# Shaping a nanobody against a bacterial XRE family antitoxin

The binder covers a largely helical surface of a bacterial XRE family antitoxin, where an aromatic patch lies beside a run of acidic residues, with loops at the margins. It is a nanobody (VHH) of 116 residues. Every structure and binding outcome here is calculated from a model of the interface, and none is measured.

Target sequence: MTIELSHYDPADFLDSPETMAAYLNATIEDSEGDVGAIANALGAIARAKGMTGIAEEAGLGRQSLYKALSPEGNPTLETVYKVARVLGLRLSVEAA

Starting nanobody: QVQLVESGGGLVQPRGSLRLSCAASGFTFRHYGMSWYRQAPGKEREMVSTISVGGRFINYSDSVKGRFTISRDNAKNTVYLHMNSLKPEDTAVYYCNAVGYPDAPWGQGTQVTVSS

The predicted pose of the binder on its target:
């Protein structure tokens, strides 16, 4: 995917579902329970794909979503699930 | 106050090596993936490499894959770019930035010049 470069977005490497999933999963594996790192990674993906559109499709307020997916946020599991579905990502668990 | 300070650039001959550093402050470094970008004169800034918070995800642009290595030290709030087999086309100002930080400021960058 070619991204318009009139604004330099540090998250523009997040240009495919495969890259989005890889980045998010890597963050989860290394977070050691740090919800802030996970929230930020999901937020970076959401911002790259359009925060307003994701909030609308997920049935969430844009400002509430921004706060929840910030490094200081603690999003509910429902929020994480809804955002992931809008992004075309599936949540799953694996045995350690 | 968020600050990103790039260093380690310089003049190097082709096939040489350099190690860039980016010292970060003013935010919780371990919460963010980090990226290196570069901008050559007259060209647009382009992504070079990205590393996730703990290093499990690493990405390189095709132009540097196999020659550059990104790493980070969360205890020192620093991300690195080790550049090997340098080419004249690697000449650029190199910048780091934090993935997903709203309105993250760019640093001054560090100049890398590969002479022939």
């Amino acid at each position: 995917m070619t991204i318009e470069l009139s604004h330099y977005d540090p998250a523009d490497f997040l240009d495919s579902p495969e890259t989005m999933a890889a980045y998010l999963n890597a963050t989860i594996e290394d977070s050691e329970g740090d919800v802030g790192a996970i929230a930020n990674a999901l937020g970076a993906i959401a911002r790259a794909k359009g925060m307003t559109g994701i909030a609308e499709e997920a049935g969430l307020g844009r400002q509430s979503l921004y706060k929840a997916l910030s490094p200081e946020g603690n999003p509910t599991l429902e929020t994480v699930y809804k955002v992931a579905r809008v992004l075309g990502l599936r949540l799953s668990v694996e045995a350690a | 106050q968020v600050q990103l300070v790039e260093s380690g650039g310089g003049l190097v001959q082709p096939r040489g090596s350099l190690r860039l550093s980016c010292a970060a402050s003013g935010f919780t470094f371990r919460h963010y993936g980090m990226s290196w970008y570069r901008q050559a004169p007259g060209k647009e800034r382009e992504m070079v490499s990205t590393i996730s918070v703990g290093g499990r995800f690493i990405n390189y642009s095709d132009s540097v894959k196999g020659r550059f290595t990104i790493s980070r030290d969360n205890a020192k709030n620093t991300v690195y770019l080790h550049m090997n087999s340098l080419k004249p086309e690697d000449t650029a100002v190199y910048y780091c930035n934090a993935v997903g930080y709203p309105d993250a400021p760019w640093g001054q960058g560090t100049q890398v010049t590969v002479s022939s």

Numbering is sequential along each chain, with no antibody scheme. At the start, the binder's CDR1 loop meets target D34 and N40, CDR2 lies along the target helix bearing Y23 and D30, and CDR3 reaches target F13, Y23 and R47. Each design changes the template, meaning the best nanobody so far. Residues belong to the binder unless marked as the target's.

## Around the target's aromatic patch

Q: What happens with S to G at position 35 and V to R at position 99?

A: The result is a large predicted loss. In the template, V99 of CDR3 rests against target F13 and Y23, while S35 only grazes the target. The variant cannot be placed reliably, but a long, charged arginine plausibly fits poorly against those rings.

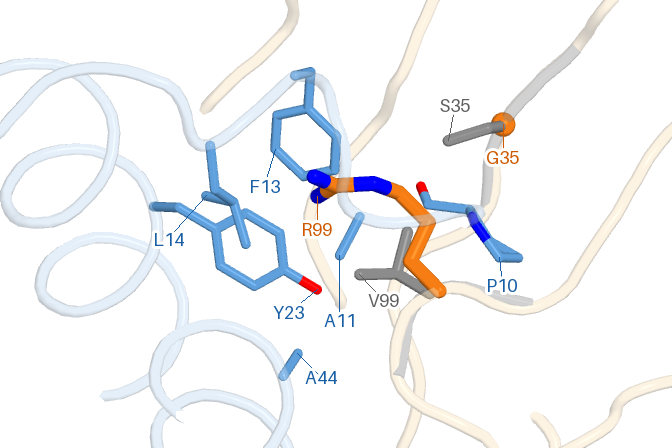
V to R at position 99 and S to G at position 35 are laid onto the template's pose, with old side chains gray, new ones orange, and target residues including P10, F13 and Y23 blue. Only one of the repeated predictions is pictured each time, with dashes for its possible hydrogen bonds; some don't hold up in repeat predictions, and the text doesn't count them.

Q: How does R to H at position 56 fare with V to E at position 99?

A: The calculation strongly disfavors the pair and settles on no dependable pose. Histidine replaces the CDR2 arginine that forms a salt bridge with target D30, and glutamate brings a negative charge to the spot facing target F13 and Y23. Burying either charge at position 99 may be costly, though neither design tests that alone.

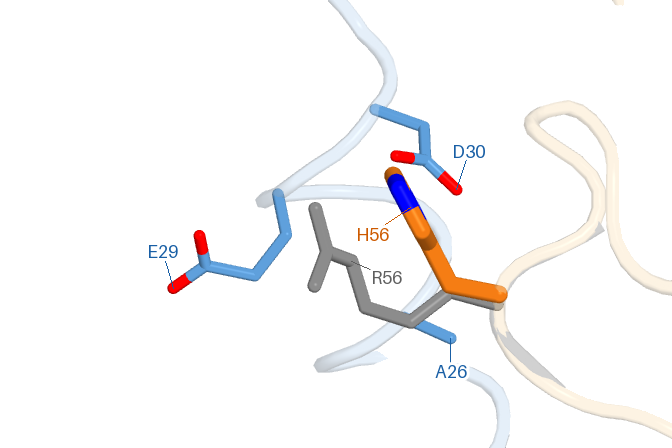
R to H at position 56 is overlaid on the template's pose beside target A26, E29 and D30.

Q: What about T to W at position 50, G to Y at position 54 and P to Y at position 102?

A: Together they are predicted to weaken binding. Each ring extends its position's reach: W50 to target Y23, Y54 to target S31, and Y102 to target Y66. However, the pose moves, and framework Y37 loses its hydrogen bond to the backbone of target D9. The extra bulk may disturb the existing fit.

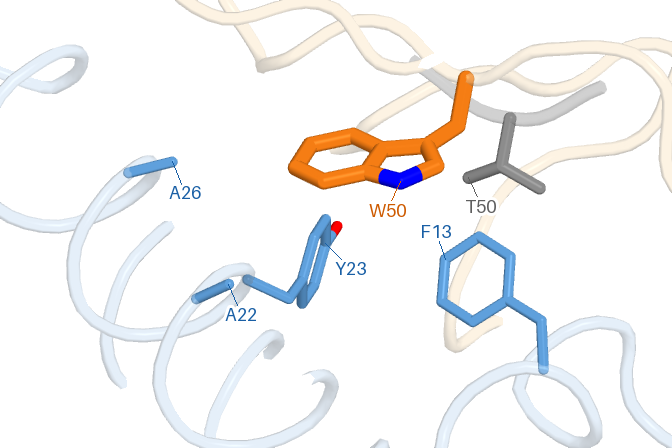
T to W at position 50 appears with target F13, A22, Y23 and A26.

## CDR2 and its neighbours along the target helix

Q: What follows from R to I at position 30, R to F at position 56 and F to N at position 57?

A: Predicted binding falls sharply, and the pose is uncertain. The arginines being replaced pair with target D34 and D30, respectively, while F57 nestles among target F13, T19, A22 and Y23. Small, polar asparagine seems a poor substitute in that mostly nonpolar setting.

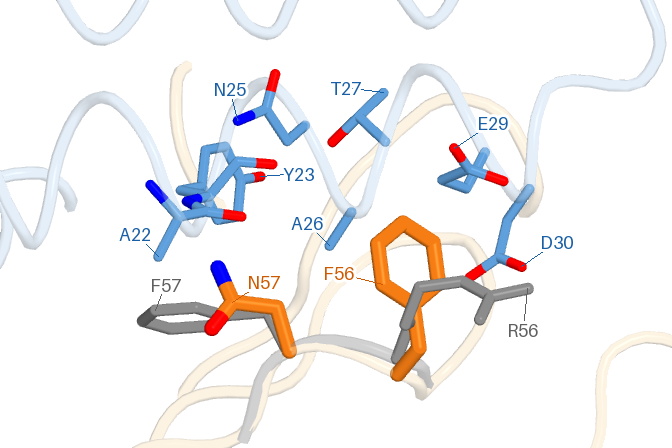
F to N at position 57 and R to F at position 56 are set on the template's pose near target A22, Y23, A26 and D30.

Q: How do G to R at position 54, G to E at position 55 and F to L at position 57 compare with the template?

A: They are predicted to destabilize the complex greatly, with no trustworthy pose to inspect. Both glycines skim target D30, so long side chains could crowd this turn. Leucine keeps position 57 hydrophobic but lacks the flat ring.

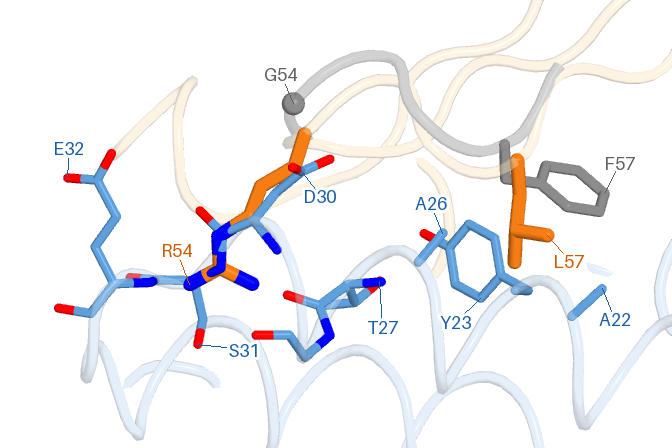
F to L at position 57 and G to R at position 54 are laid onto the template's pose by target Y23, T27, D30 and S31.

Q: And F to V at position 57, N to I at position 97 and G to S at position 100?

A: This design brings a large predicted loss and has no clear placement. N97 and G100 of CDR3 make only glancing contact in the template. Valine is probably too short to cover the surface under F57, although the CDR3 changes may also contribute.

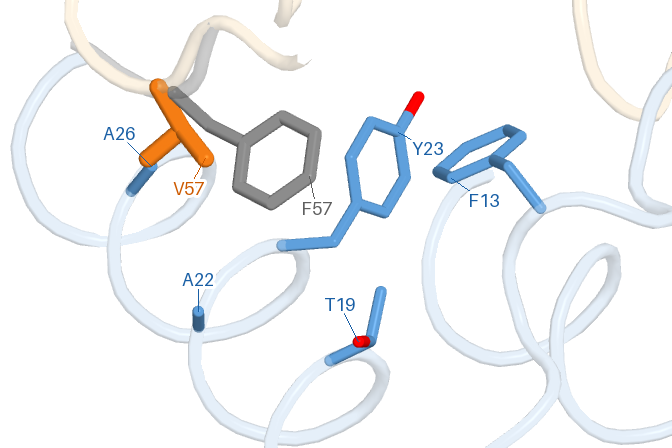
F to V at position 57 is overlaid on the template's pose among target F13, T19, A22 and Y23.

Q: What is the effect of S to P at position 35 with S to E at position 52?

A: Binding is predicted to weaken greatly, and no reliable pose emerges. S52 sits against target Y23, close to acidic target D30, where glutamate could be crowded or repelled. Proline removes a backbone hydrogen-bond donor and may distort the strand at position 35.

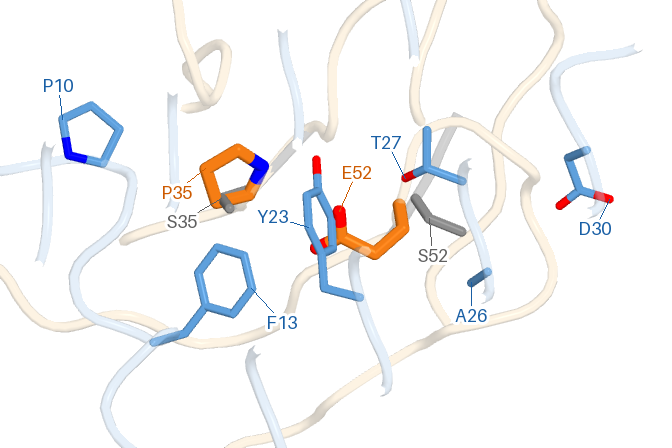
S to E at position 52 and S to P at position 35 are set on the template's pose with target P10, F13, Y23 and D30.

## CDR1 and CDR2, from target D34 to F13

Q: What comes of H to S at position 31 and T to Y at position 50?

A: They are heavily disfavored by the calculation, which leaves the pose unresolved. H31 hydrogen-bonds to target D34 and lies against target G36 and A37, a span that serine probably cannot cover. Tyrosine at position 50, like tryptophan earlier, may be too bulky beside target F13.

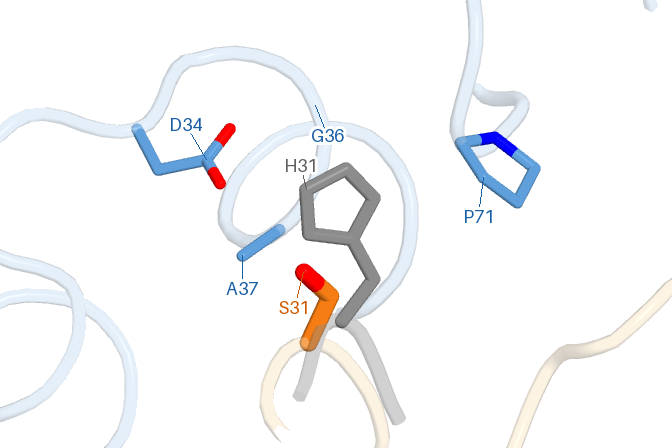
H to S at position 31 is shown with target D34, G36, A37 and P71.

Q: How does the model respond to R to E at position 30 and F to M at position 57?

A: It predicts a loss. E30 gives up the salt bridge to target D34 and finds no lasting partner. M57 still meets target F13, A22 and Y23 but misses target T19, suggesting that flexible methionine partly stands in for the ring.

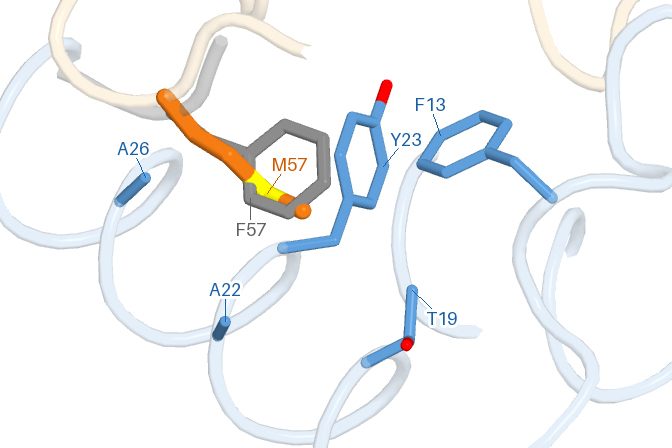
F to M at position 57 appears among target F13, T19, A22 and Y23.

## CDR3 and the CDR2 turn at target D30

Q: What do V to T at position 53, D to G at position 103 and A to S at position 104 do?

A: They give a predicted gain, and this design becomes the template. T53 touches target T27 more lightly than valine does, and positions 103 and 104 have no persistent target contact before or after. Hydrogen bonds are traded elsewhere: Y32 gains one to target N40 and the G54 backbone gains one to target D30, while the H31 and V99 backbones lose theirs to target N40. These contacts do not clearly explain the gain.

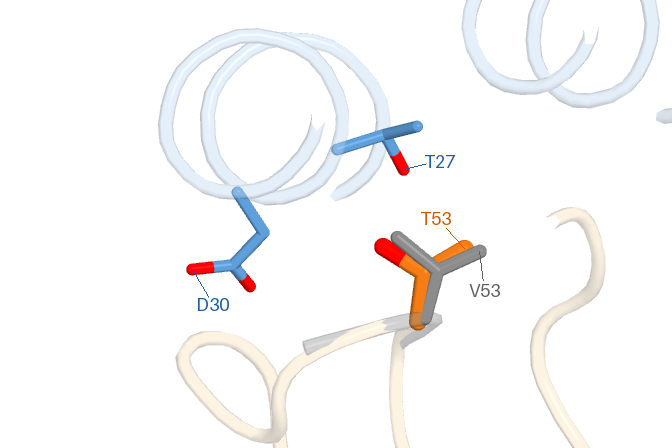
V to T at position 53 is shown beside target T27 and D30.

Q: What happens with T back to V at position 53, plus R to I at position 56?

A: The pair is predicted to strengthen binding and is carried into the template. V53 now lies against target T27, D30 and S31. I56 gives up the salt bridge but still covers target A26, E29 and D30. The S52 side chain and the G55 and I56 backbones gain hydrogen bonds to target D30, so the turn may fit that carboxylate more closely. Neither change can be credited alone.

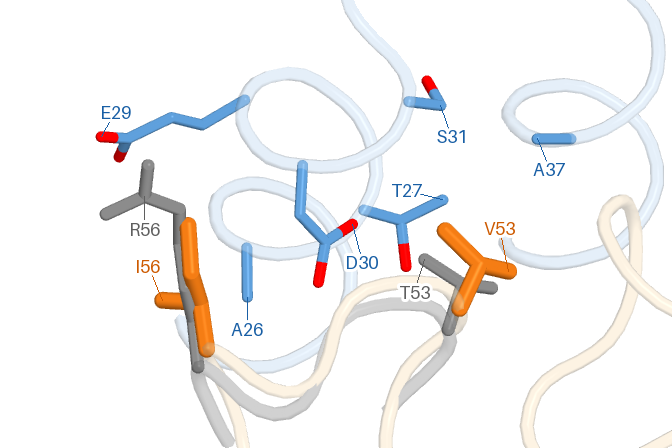
R to I at position 56 and T to V at position 53 appear with target A26, T27, E29, D30 and S31.

## Across the central face

Q: Where do H to I at position 31 and V to K at position 99 lead?

A: They lead to a large predicted loss, with no well-defined pose. Isoleucine cannot supply histidine's side-chain hydrogen bond to target D34. Lysine puts a charge where valine meets target F13 and Y23, which fits the suspected cost of arginine and glutamate there.

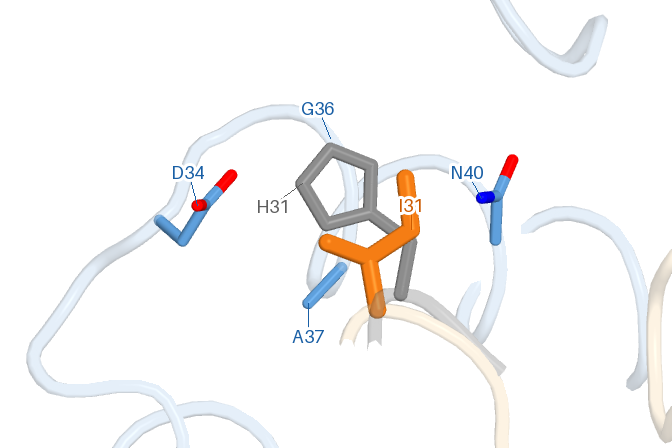
H to I at position 31 is laid onto the template's pose near target D34, G36, A37 and N40.

Q: How about G to A at position 55 with F to Y at position 57?

A: These changes are predicted to destabilize the complex. A55 keeps the backbone hydrogen bond to target D30, while Y57 retains target F13, A22 and Y23 but loses target T19. The added hydroxyl may shift the ring, or alanine may strain the turn.

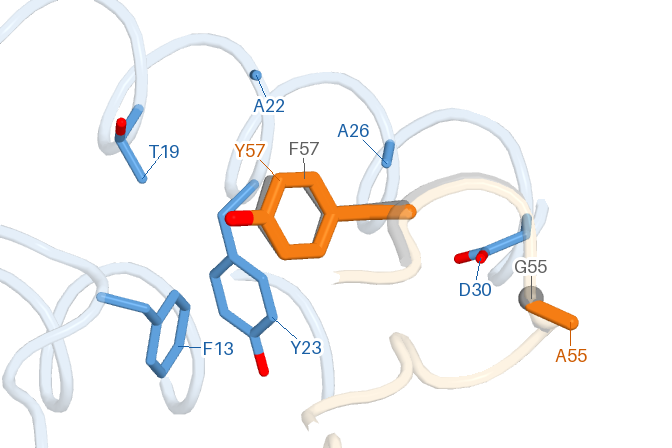
F to Y at position 57 and G to A at position 55 are shown with target F13, T19, Y23 and D30.

Q: What results from I to R at position 56 and P to I at position 102?

A: The calculation disfavors this design. R56 forms salt bridges with target E29 and D30, but S52 loses its hydrogen bond to target D30, as does Y32 to target N40. Position 102 exchanges target P71 for target R47. The new charge pairs apparently fail to offset the other rearrangements.

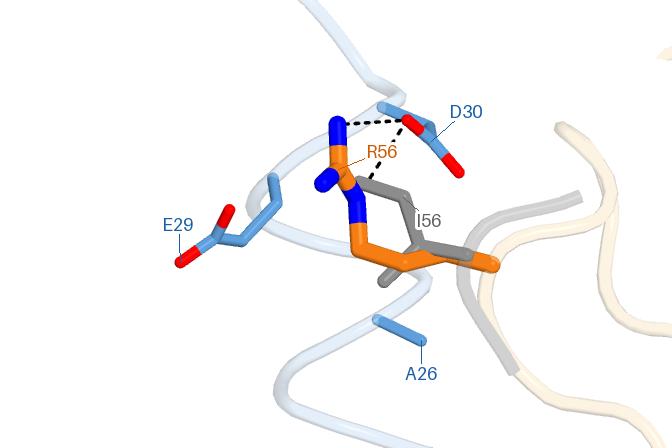
I to R at position 56 appears beside target A26, E29 and D30.

Q: How do S to N at position 35 and F to I at position 57 fare?

A: Predicted binding drops steeply, and the binder's placement is uncertain. Branched isoleucine probably cannot reproduce the ring's fit against target F13 and Y23. S35 only brushes target F13, but a larger residue there could disturb the nanobody's own packing.

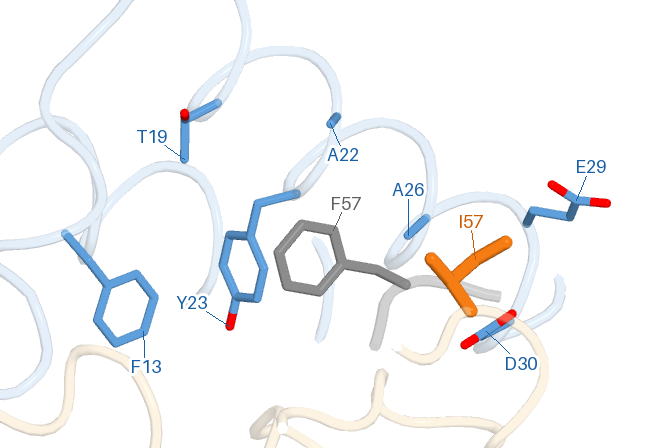
F to I at position 57 is overlaid on the template's pose with target F13, T19, A22 and Y23.

Q: What if G to A at position 33 accompanies F to V at position 57?

A: The complex is predicted to be far less stable, with no convincing pose. G33 hydrogen-bonds through its backbone to target Y23, an approach that may leave little room for a methyl group. Valine also shrinks the side chain that meets the same tyrosine from CDR2.

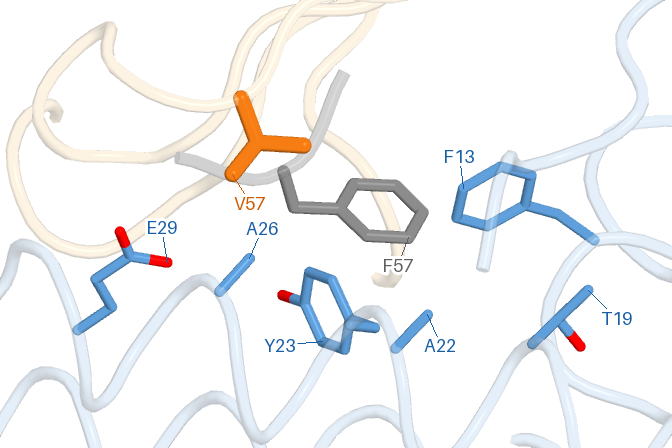
F to V at position 57 is set on the template's pose near target F13, T19, A22 and Y23.

## CDR1 beside target N40 and P71

Q: What is the outcome of R to T at position 30 and Y to H at position 32?

A: The pair is favored by the calculation and joins the template. T30 gives up the salt bridge to target D34 and only grazes target A37. H32 keeps the hydrogen bond to target N40 and rests on target P71. H31 gains a hydrogen bond to that proline's backbone, and the V99 backbone regains one to target N40. A better-seated CDR1 may outweigh the lost charge pair.

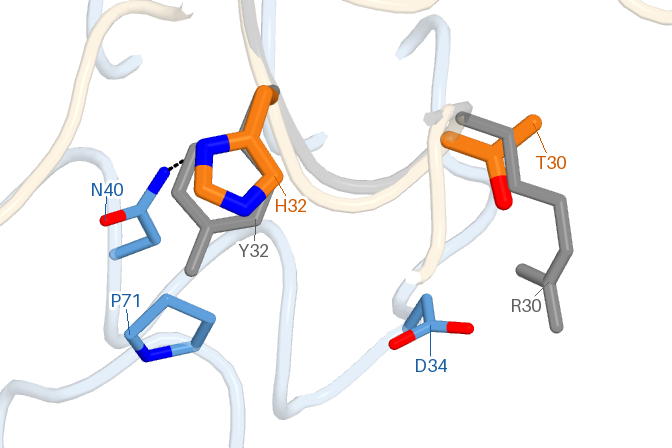
Y to H at position 32 and R to T at position 30 are shown with target D34, N40 and P71.

Q: What about H to R at position 31 together with I to R at position 56?

A: Predicted binding is essentially unchanged, so the template stays. R31 preserves histidine's main contacts and forms a salt bridge with target D34. R56 pairs with target D30, but S52 loses its hydrogen bond there and V53 slips from target D30 and S31 toward target T27. Gains and losses may cancel.

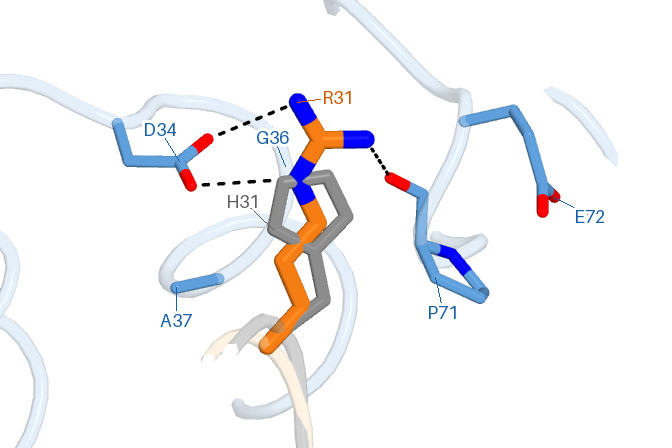
H to R at position 31 appears with target D34, G36, A37 and P71.

## The whole interface

The best design overall is the template formed by R to T at position 30 and Y to H at position 32. It also carries R to I at position 56, D to G at position 103 and A to S at position 104, with valine restored at position 53. It shows a large predicted gain over the start, and its interface is modelled with confidence.

Final nanobody: QVQLVESGGGLVQPRGSLRLSCAASGFTFTHHGMSWYRQAPGKEREMVSTISVGGIFINYSDSVKGRFTISRDNAKNTVYLHMNSLKPEDTAVYYCNAVGYPGSPWGQGTQVTVSS

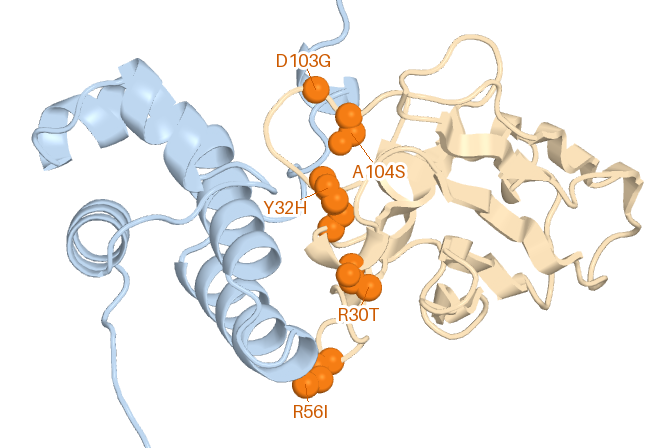
The final complex shows the target in pale blue and the binder in pale orange, with side chains that differ from the start as orange spheres.

Because the changes come in groups, what this target wants at any one position is an inference. The predictions favor a nonpolar center over target F13 and Y23, with phenylalanine at position 57 and valine at position 99. Around target D30, they favor a compact turn of S52, V53, G54, G55 and I56, which supplies hydrogen bonds largely from its backbone. In CDR1, they favor histidine or arginine at position 31 to reach target D34, with T30 and H32 as a pair and G33 retained. Framework Y37, R45, M47 and W106 complete the modelled interface along target Y8 to F13.

The predictions argue against charge at position 99, large rings at position 50, and replacing F57, even with other hydrophobic residues. They also give no consistent reward for salt bridges at positions 30 and 56. On this acidic surface, they appear to favor close fit and well-placed hydrogen bonds over added positive charge.